The target is the flagellar FliJ protein from an unclassified Caballeronia.

Target sequence: MNKHERLRTAKQVAHIRTLQVERLRAEYERTKVEASAANTAWRNAKDYVDLQRAALRHVLEARGGIDLTLVANLNQALSSAMNAADAARLETDRRNEQVNAQRQACTRSQQLADLADTLAFRAALSHARNREARQANAIEDNMRARWNLP

Starting minibinder sequence: MSESEYEELIKLLKRLFRILTKLEDKDDDGDDDIAIALYLISKLVKALSSGDPDADEFSEVVDEAEKLIEAFE

The two are predicted to dock like this:
Amino acid sequence: MNKHERLRTAKQVAHIRTLQVERLRAEYERTKVEASAANTAWRNAKDYVDLQRAALRHVLEARGGIDLTLVANLNQALSSAMNAADAARLETDRRNEQVNAQRQACTRSQQLADLADTLAFRAALSHARNREARQANAIEDNMRARWNLP
Amino acid sequence: MSESEYEELIKLLKRLFRILTKLEDKDDDGDDDIAIALYLISKLVKALSSGDPDADEFSEVVDEAEKLIEAFE
């Protein structure tokens, strides 16, 4: 592969790497939005658990006696609320792990794009120096031919 | 069931509920003590509502409730 073809290939790789960075940054932002939504859902689930716990406490401490049917219903509601909060916590943890993984992917992608840009710049310099050397040799050859007239 | 037995079971039910209060911060624990406590509360409420629980099953529920309470006291 000649130096012109190496320069073109290096520029193509740099362009592809830039497009990959842009794609990964968009994915990272989407993942952050999803993690924020999961965290909000988890907070709301925890608040609902607190409300159900307070309702059950109120029934258990009632001065007029304990309504066992209401206790059973509130205990089941509290159990369901706690299960939902636990599920929301696990989903939030999973989403936060995805955010961290996506951030690392973005960092690696940027490093690869920077490297590709550096290699394209070096290929451009090599190509330009090669052209200058050929032009200088052609001028010298022309001057030498004049000096060596038959 | 006697009035004394009823009052002792209400006391046990309230003690189990206080364990749920101590577990305010969820731990990512493989043994889900919260689930055990809620299950035992459900069983105690059924026994209190019926007034005539199965003796073997009820004795097991009371024993498990006391073991859970001791673990957190």
């Amino acid at each position: 592969m000649n130096k012109h073809e190496r320069l073109r290939t290096a520029k193509q790789v740099a362009h592809i790497r830039t497009l990959q960075v842009e794609r990964l940054r968009a994915e990272y932002e989407r993942t952050k939005v999803e993690a924020s939504a999961a965290n909000t859902a988890w907070r709301n689930a925890k608040d609902y658990v607190d409300l159900q716990r307070a309702a059950l406490r109120h029934v258990l401490e009632a001065r007029g006696g304990i309504d066992l049917t209401l206790v059973a219903n509130l205990n089941q509601a509290l159990s369901s609320a706690m299960n939902a909060a636990d599920a929301a916590r696990l989903e939030t943890d999973r989403r936060n792990e995805q955010v961290n993984a996506q951030r690392q992917a973005c960092t690696r992608s940027q490093q690869l794009a920077d490297l590709a840009d550096t290699l394209a710049f070096r290929a451009a310099l090599s190509h330009a120096r090669n052209r200058e050397a050929r032009q200088a040799n052609a001028i010298e050859d022309n001057m030498r031919a004049r000096w060596n007239l038959p | 069931m006697s009035e004394s037995e009823y009052e002792e079971l209400i006391k046990l039910l309230k003690r189990l509920f206080r364990i749920l209060t101590k577990l305010e911060d969820k731990d990512d624990d493989g043994d889900d003590d919260i689930a055990i406590a809620l299950y035992l509360i459900s069983k105690l409420v059924k026994a209190l509502s019926s007034g005539d629980p199965d003796a073997d099953e009820f004795s097991e529920v009371v024993d498990e409730a006391e073991k859970l309470i001791e673990a957190f006291e």

All structures and binding effects described here are inferred by computation rather than observed in experiments.

## Step 1: Thr21Gln and Leu38Trp

Binder Thr21, in helix 1, grazes target Arg53. Leu38, in helix 2, rests against target Leu78 and Ser79 and forms a backbone hydrogen bond to Asn75. With Thr21Gln and Leu38Trp, the predicted association seems to deteriorate, and the parent sequence is kept. No reliable pose emerges. The bulky tryptophan may crowd the target helix, but the two effects cannot be separated.

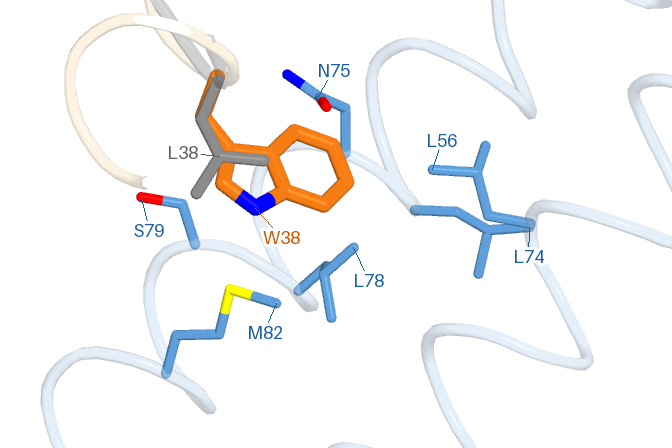
Leu38Trp, overlaid on the earlier pose near target Asn75, Leu78, Ser79 and Met82, with the old side chain gray, the new one orange and target residues blue. Only one of the repeated predictions is pictured each time, with dashes for its possible hydrogen bonds; only those that persist from model to model count as bonds in the text.

## Step 2: Glu24Ser

Glu24, in binder helix 1, lies against target Arg53. With Glu24Ser in place, the binder is predicted to outbind the parent sequence by a wide margin, and the mutation is carried forward. Serine touches the same arginine, so the contacts do not explain the gain. A short polar side chain may leave Arg53 more room.

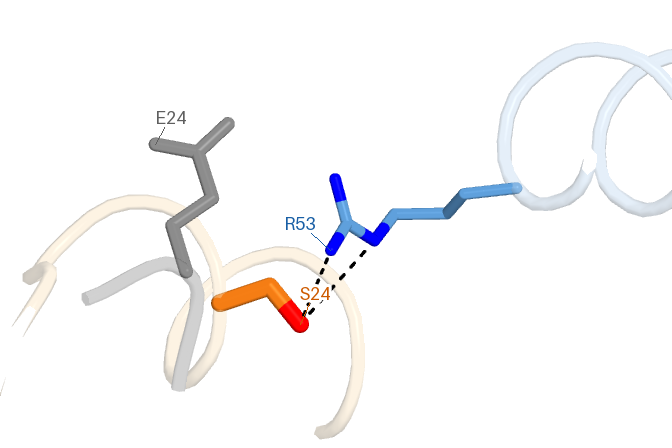
Glu24Ser beside target Arg53.

## Step 3: Tyr6Thr and Phe17His

In binder helix 1, Tyr6 brushes target Leu68, while Phe17 sits against Arg53, Leu56, Arg57 and Leu60. Together, Tyr6Thr and Phe17His greatly destabilize the modelled complex and are discarded. The binder has no dependable placement. Both mutations remove nonpolar surface, but this step cannot assign the loss to either.

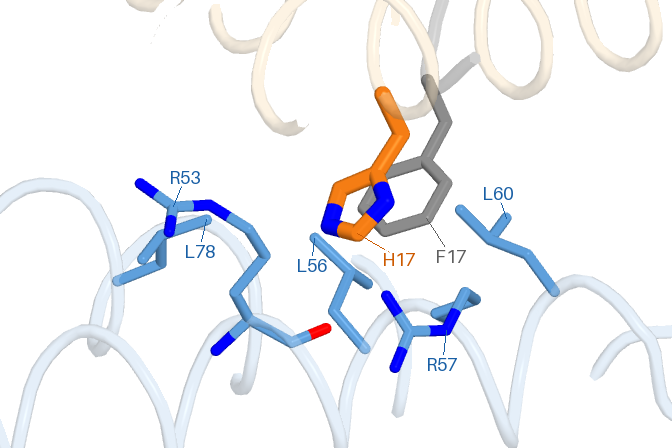
Phe17His among target Arg53, Leu56, Arg57 and Leu60.

## Step 4: Ser24Gly and Leu48Ile

Binder Ser24 contacts target Arg53, and Leu48, in helix 2, contacts target Leu68. With Ser24Gly and Leu48Ile, the computed association deteriorates sharply, and neither is retained. The pose becomes uncertain. Glycine and the beta-branched isoleucine both favor helices less than the residues they replace, so either could contribute.

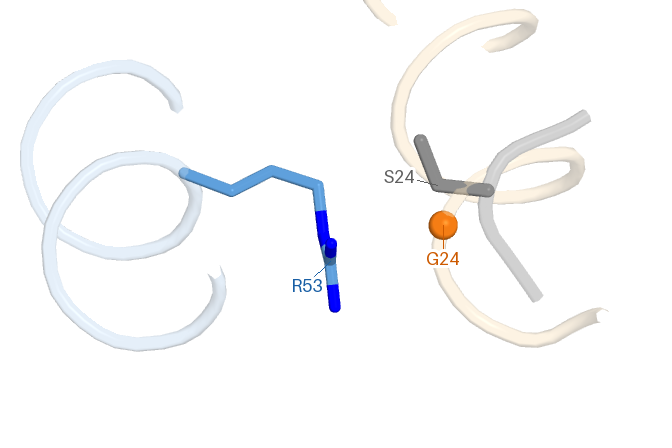
Ser24Gly next to target Arg53.

## Step 5: Val62Ala

Val62, in binder helix 3, has no persistent contact with the target. With Val62Ala in place, the binder is expected to underperform the parent sequence badly, and valine stays. Alanine is also out of contact. Elsewhere, binder Thr21 settles against target Arg53, and binder Asp31 approaches the like-charged target Asp86. These shifts hardly explain so large a loss; valine may instead support the binder's own fold.

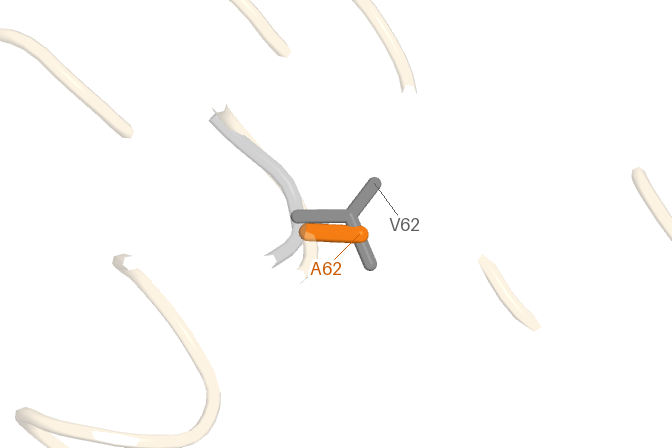
Val62Ala, with no target residue near enough to be drawn.

## Step 6: Ile41His

Ile41, in binder helix 2, leans on target Asn75. Ile41His destabilizes the predicted complex and is dropped. Histidine donates or accepts a hydrogen bond with Asn75, but the backbone bond from binder Leu38 to that residue disappears, as does the contact of binder Val45 with target Leu68. Binder Asp31 again nears target Asp86. The polar ring may gain its bond at the cost of unseating helix 2.

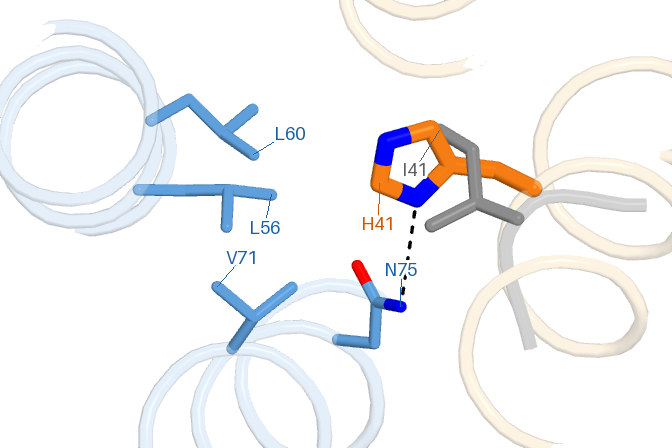
Ile41His near target Leu56, Leu60, Val71 and Asn75.

## Step 7: Ile10Trp and Leu38Met

Ile10, in binder helix 1, touches Ile66 in a target loop, while binder Leu38 meets target Asn75, Leu78 and Ser79. With Ile10Trp and Leu38Met, the modelled association seems much weaker, so the parent sequence stands. No trustworthy pose is found. Tryptophan may be too large beside Ile66, although the methionine could also be responsible.

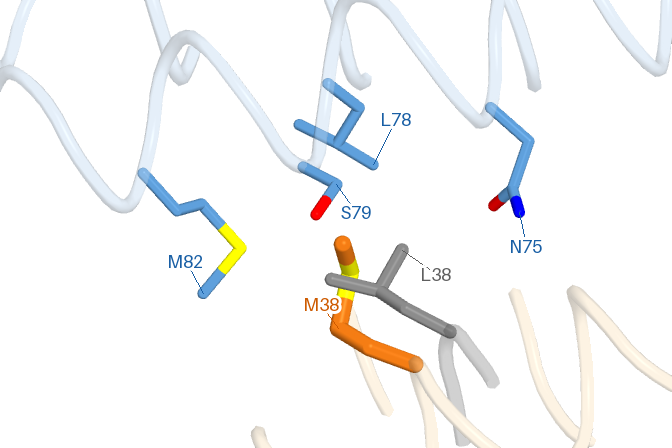
Leu38Met facing target Asn75, Leu78, Ser79 and Met82.

## Step 8: Leu38His

Binder Leu38 offers target Asn75 a backbone hydrogen bond, but its side chain can only make nonpolar contact, here with Leu78 and Ser79. With Leu38His in place, the binder is predicted to outbind the parent sequence, which it replaces. Histidine preserves these interactions and adds a side-chain hydrogen bond to Asn75. A ring that both packs and bonds probably suits this partly polar patch. The gain comes even though binder Asp31 moves close to target Asp86.

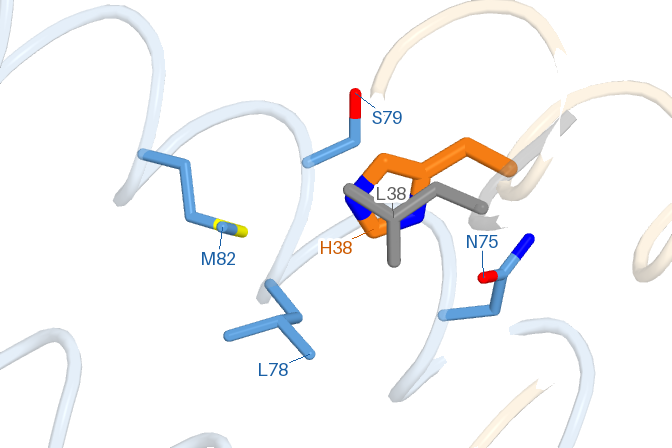
Leu38His with target Asn75, Leu78, Ser79 and Met82.

## Step 9: Val45Ile

Val45, in binder helix 2, nestles against target Leu68, Val71 and Ala72. Val45Ile destabilizes the computed complex and is not kept. Isoleucine still reaches Val71 and Ala72 but loses Leu68, and binder Leu13 parts from target Leu60. The extra carbon may wedge apart closely fitted surfaces.

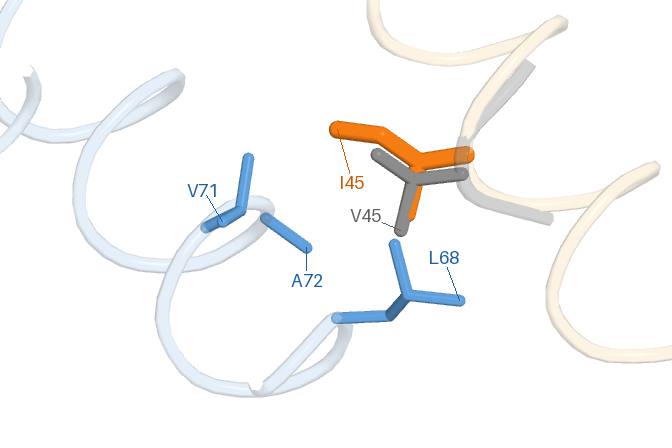
Val45Ile against target Leu68, Val71 and Ala72.

## Step 10: Asp29Tyr and Ile41Met

Asp29, in the loop between binder helices 1 and 2, makes no lasting target contact, and binder Ile41 rests on target Asn75. With Asp29Tyr and Ile41Met, the predicted association seems to improve, and both enter the parent sequence.

Tyr29 lies across target Val49, Met82 and Ala85, whereas Met41 only skims Leu56, Leu60 and Asn75. Binder Asp31 is no longer close to target Asp86, and binder Ile34 loses target Met82. Covering a nonpolar patch with an aromatic ring is a plausible source of the gain, but neither mutation is tested alone.

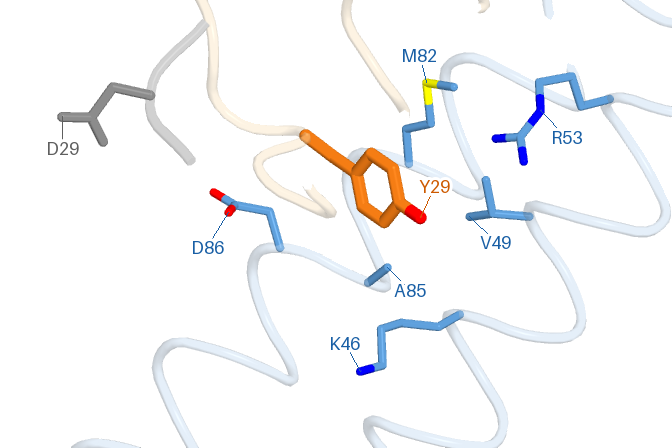
Asp29Tyr near target Val49, Met82 and Ala85, with the old binder overlaid on the new pose.

## Step 11: Leu48Ala

Binder Leu48 abuts target Leu68. With Leu48Ala in place, the binder appears to match the parent sequence in predicted binding, and the mutation is not adopted. Alanine still touches Leu68, and binder Tyr6 now closes against it too, perhaps compensating for the smaller side chain.

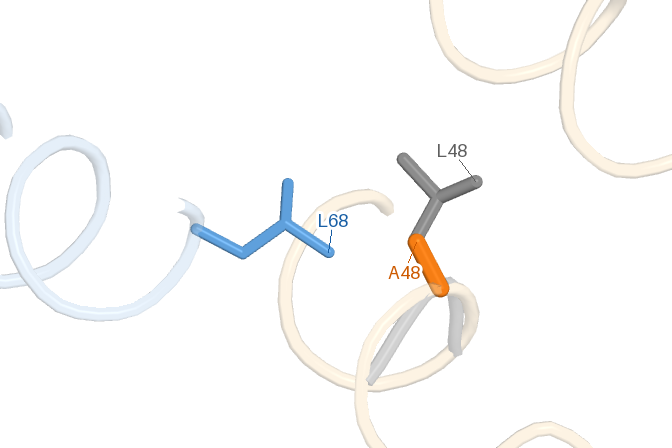
Leu48Ala beside target Leu68.

## Step 12: Phe17His

Binder Phe17 spans target Arg53, Leu56, Arg57 and Leu60. Phe17His alone leaves the modelled stability of the complex essentially unchanged, and phenylalanine remains. Histidine keeps all but Arg53. That arginine forms a salt bridge with binder Asp25 and trades its packing against binder Thr21 for a backbone hydrogen bond, which may offset the loss. This casts suspicion on Tyr6Thr in step 3, although the parent sequence has changed since then.

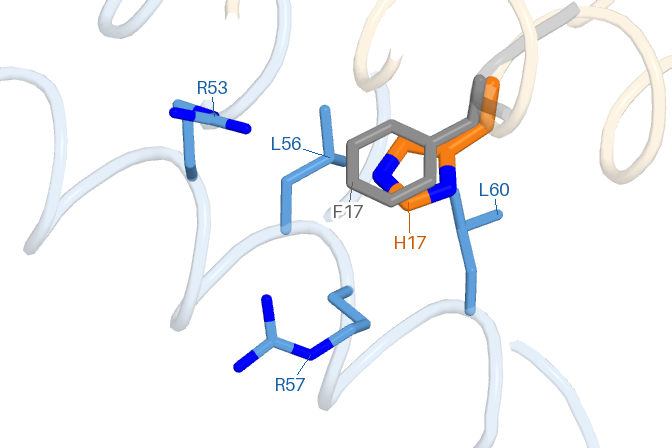
Phe17His alongside target Arg53, Leu56, Arg57 and Leu60.

## Step 13: Leu48Met

Binder Leu48 has target Leu68 as its partner. With Leu48Met, the computed association seems to hold, and the parent sequence is retained. Methionine makes the same contact. Together with the alanine result, this suggests that side-chain length matters little here.

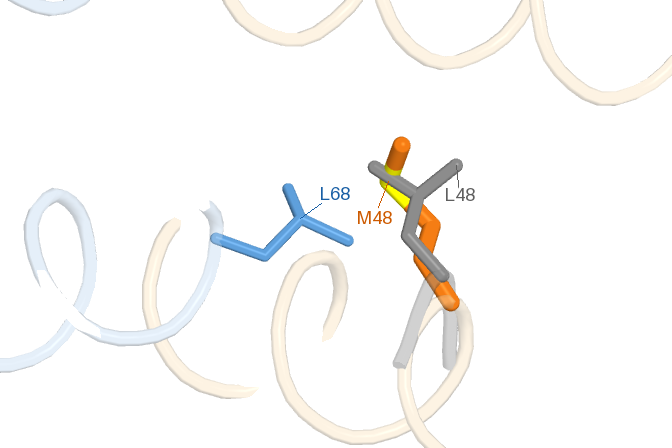
Leu48Met next to target Leu68.

## Step 14: Gly30Arg

Gly30, in the binder loop, makes only glancing contact with target Asp86. With Gly30Arg in place, the binder is expected to bind about as well as the parent sequence, and glycine stays. Arg30 and Tyr29 each lie against Asp86 and form backbone hydrogen bonds with it, while binder Asp28 gains a salt bridge to target Arg89. However, Arg30 also sits near Arg89, and their repulsion may cancel the benefit.

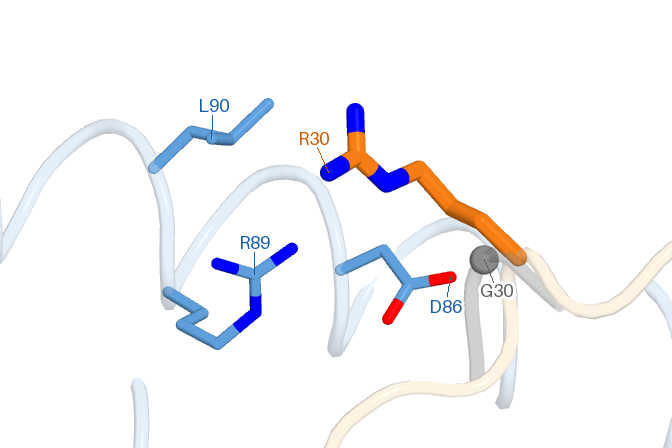
Gly30Arg near target Asp86, Arg89 and Leu90.

## Step 15: Leu20Met

Leu20, in binder helix 1, just reaches target Leu78 and Met82. Leu20Met leaves the predicted complex about as stable as before and is not carried forward. Methionine fits more closely against both residues, but the cost of ordering its flexible side chain may absorb any gain.

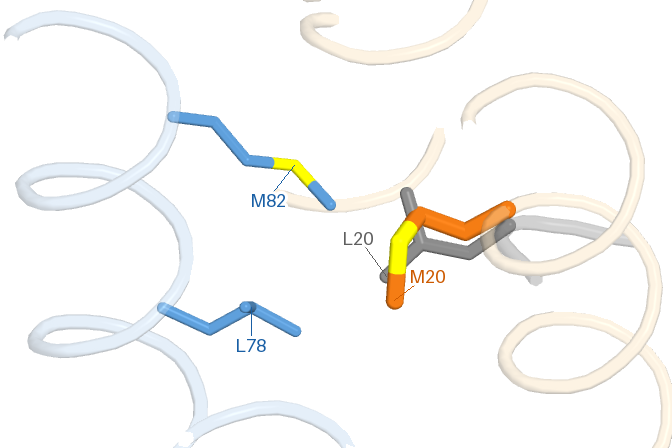
Leu20Met facing target Leu78 and Met82.

## Step 16: Leu13Glu

Leu13, in binder helix 1, contacts target Leu60. With Leu13Glu, the modelled association deteriorates severely, and leucine is kept. The variant has no well-defined pose. Burying a carboxylate against nonpolar side chains is likely costly, since it must shed water without gaining a charged partner.

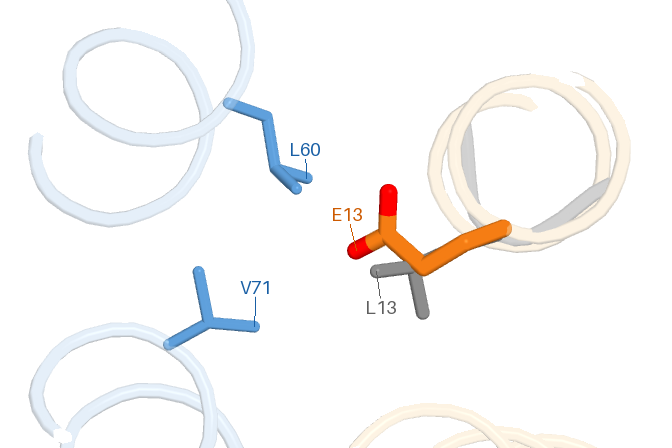
Leu13Glu, overlaid on the earlier pose near target Leu60 and Val71.

## Step 17: Asp27Glu

Asp27, in the binder loop, lies against target Lys46 and forms a salt bridge with it. With Asp27Glu in place, the binder appears to equal the parent sequence in computed binding, so aspartate remains. Glutamate loses the packing but keeps the salt bridge, suggesting that charge matters more than length.

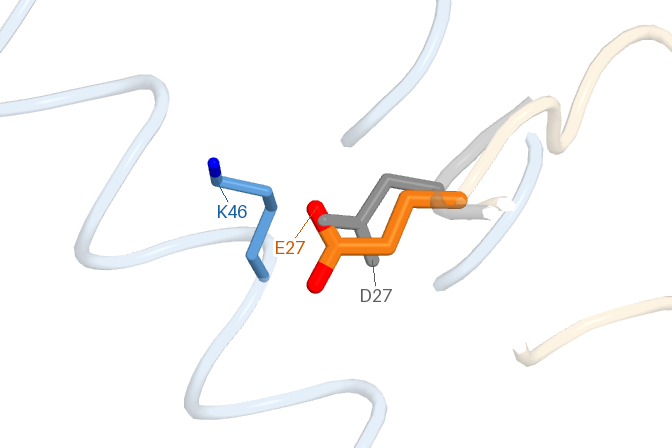
Asp27Glu beside target Lys46.

## Final design and target preferences

The best design is the one from step 10, carrying Glu24Ser, Asp29Tyr, Leu38His and Ile41Met. It is predicted to bind far better than the starting design, with a confidently modelled interface.

Final sequence: MSESEYEELIKLLKRLFRILTKLSDKDDYGDDDIAIAHYLMSKLVKALSSGDPDADEFSEVVDEAEKLIEAFE

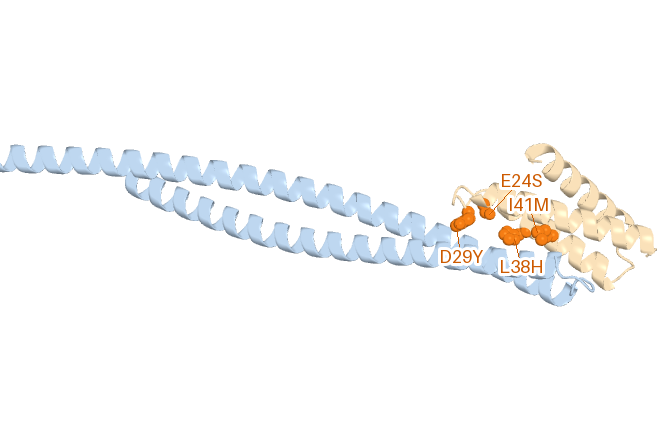
The whole final complex, with the target pale blue, the binder pale orange and the side chains that differ from the start as orange spheres.

The predictions favor nonpolar binder side chains over the target's Leu60, Ile66, Leu68, Val71 and Ala72, supplied by Ile10, Leu13, Val45 and Leu48. Position 45 prefers valine to isoleucine, whereas position 48 also accepts alanine or methionine. At position 17, either phenylalanine or histidine covers target Leu56, Arg57 and Leu60. Tyr29 extends the interface to target Val49, Met82 and Ala85, although its benefit is seen only together with Met41.

At the target's polar sites, the predictions favor a small serine at binder position 24, which hydrogen-bonds to Arg53 in the final model, histidine at 38 for Asn75, and an acidic residue at 27 for Lys46. They disfavor an acidic residue at 13, histidine at 41 and trimming Val62 to alanine, even though it lies off the interface. Tryptophan at 10 or 38, threonine at 6 and glycine at 24 warrant caution, but each is tested only in a pair. Extra contacts alone, as at positions 20 and 30, bring no predicted gain.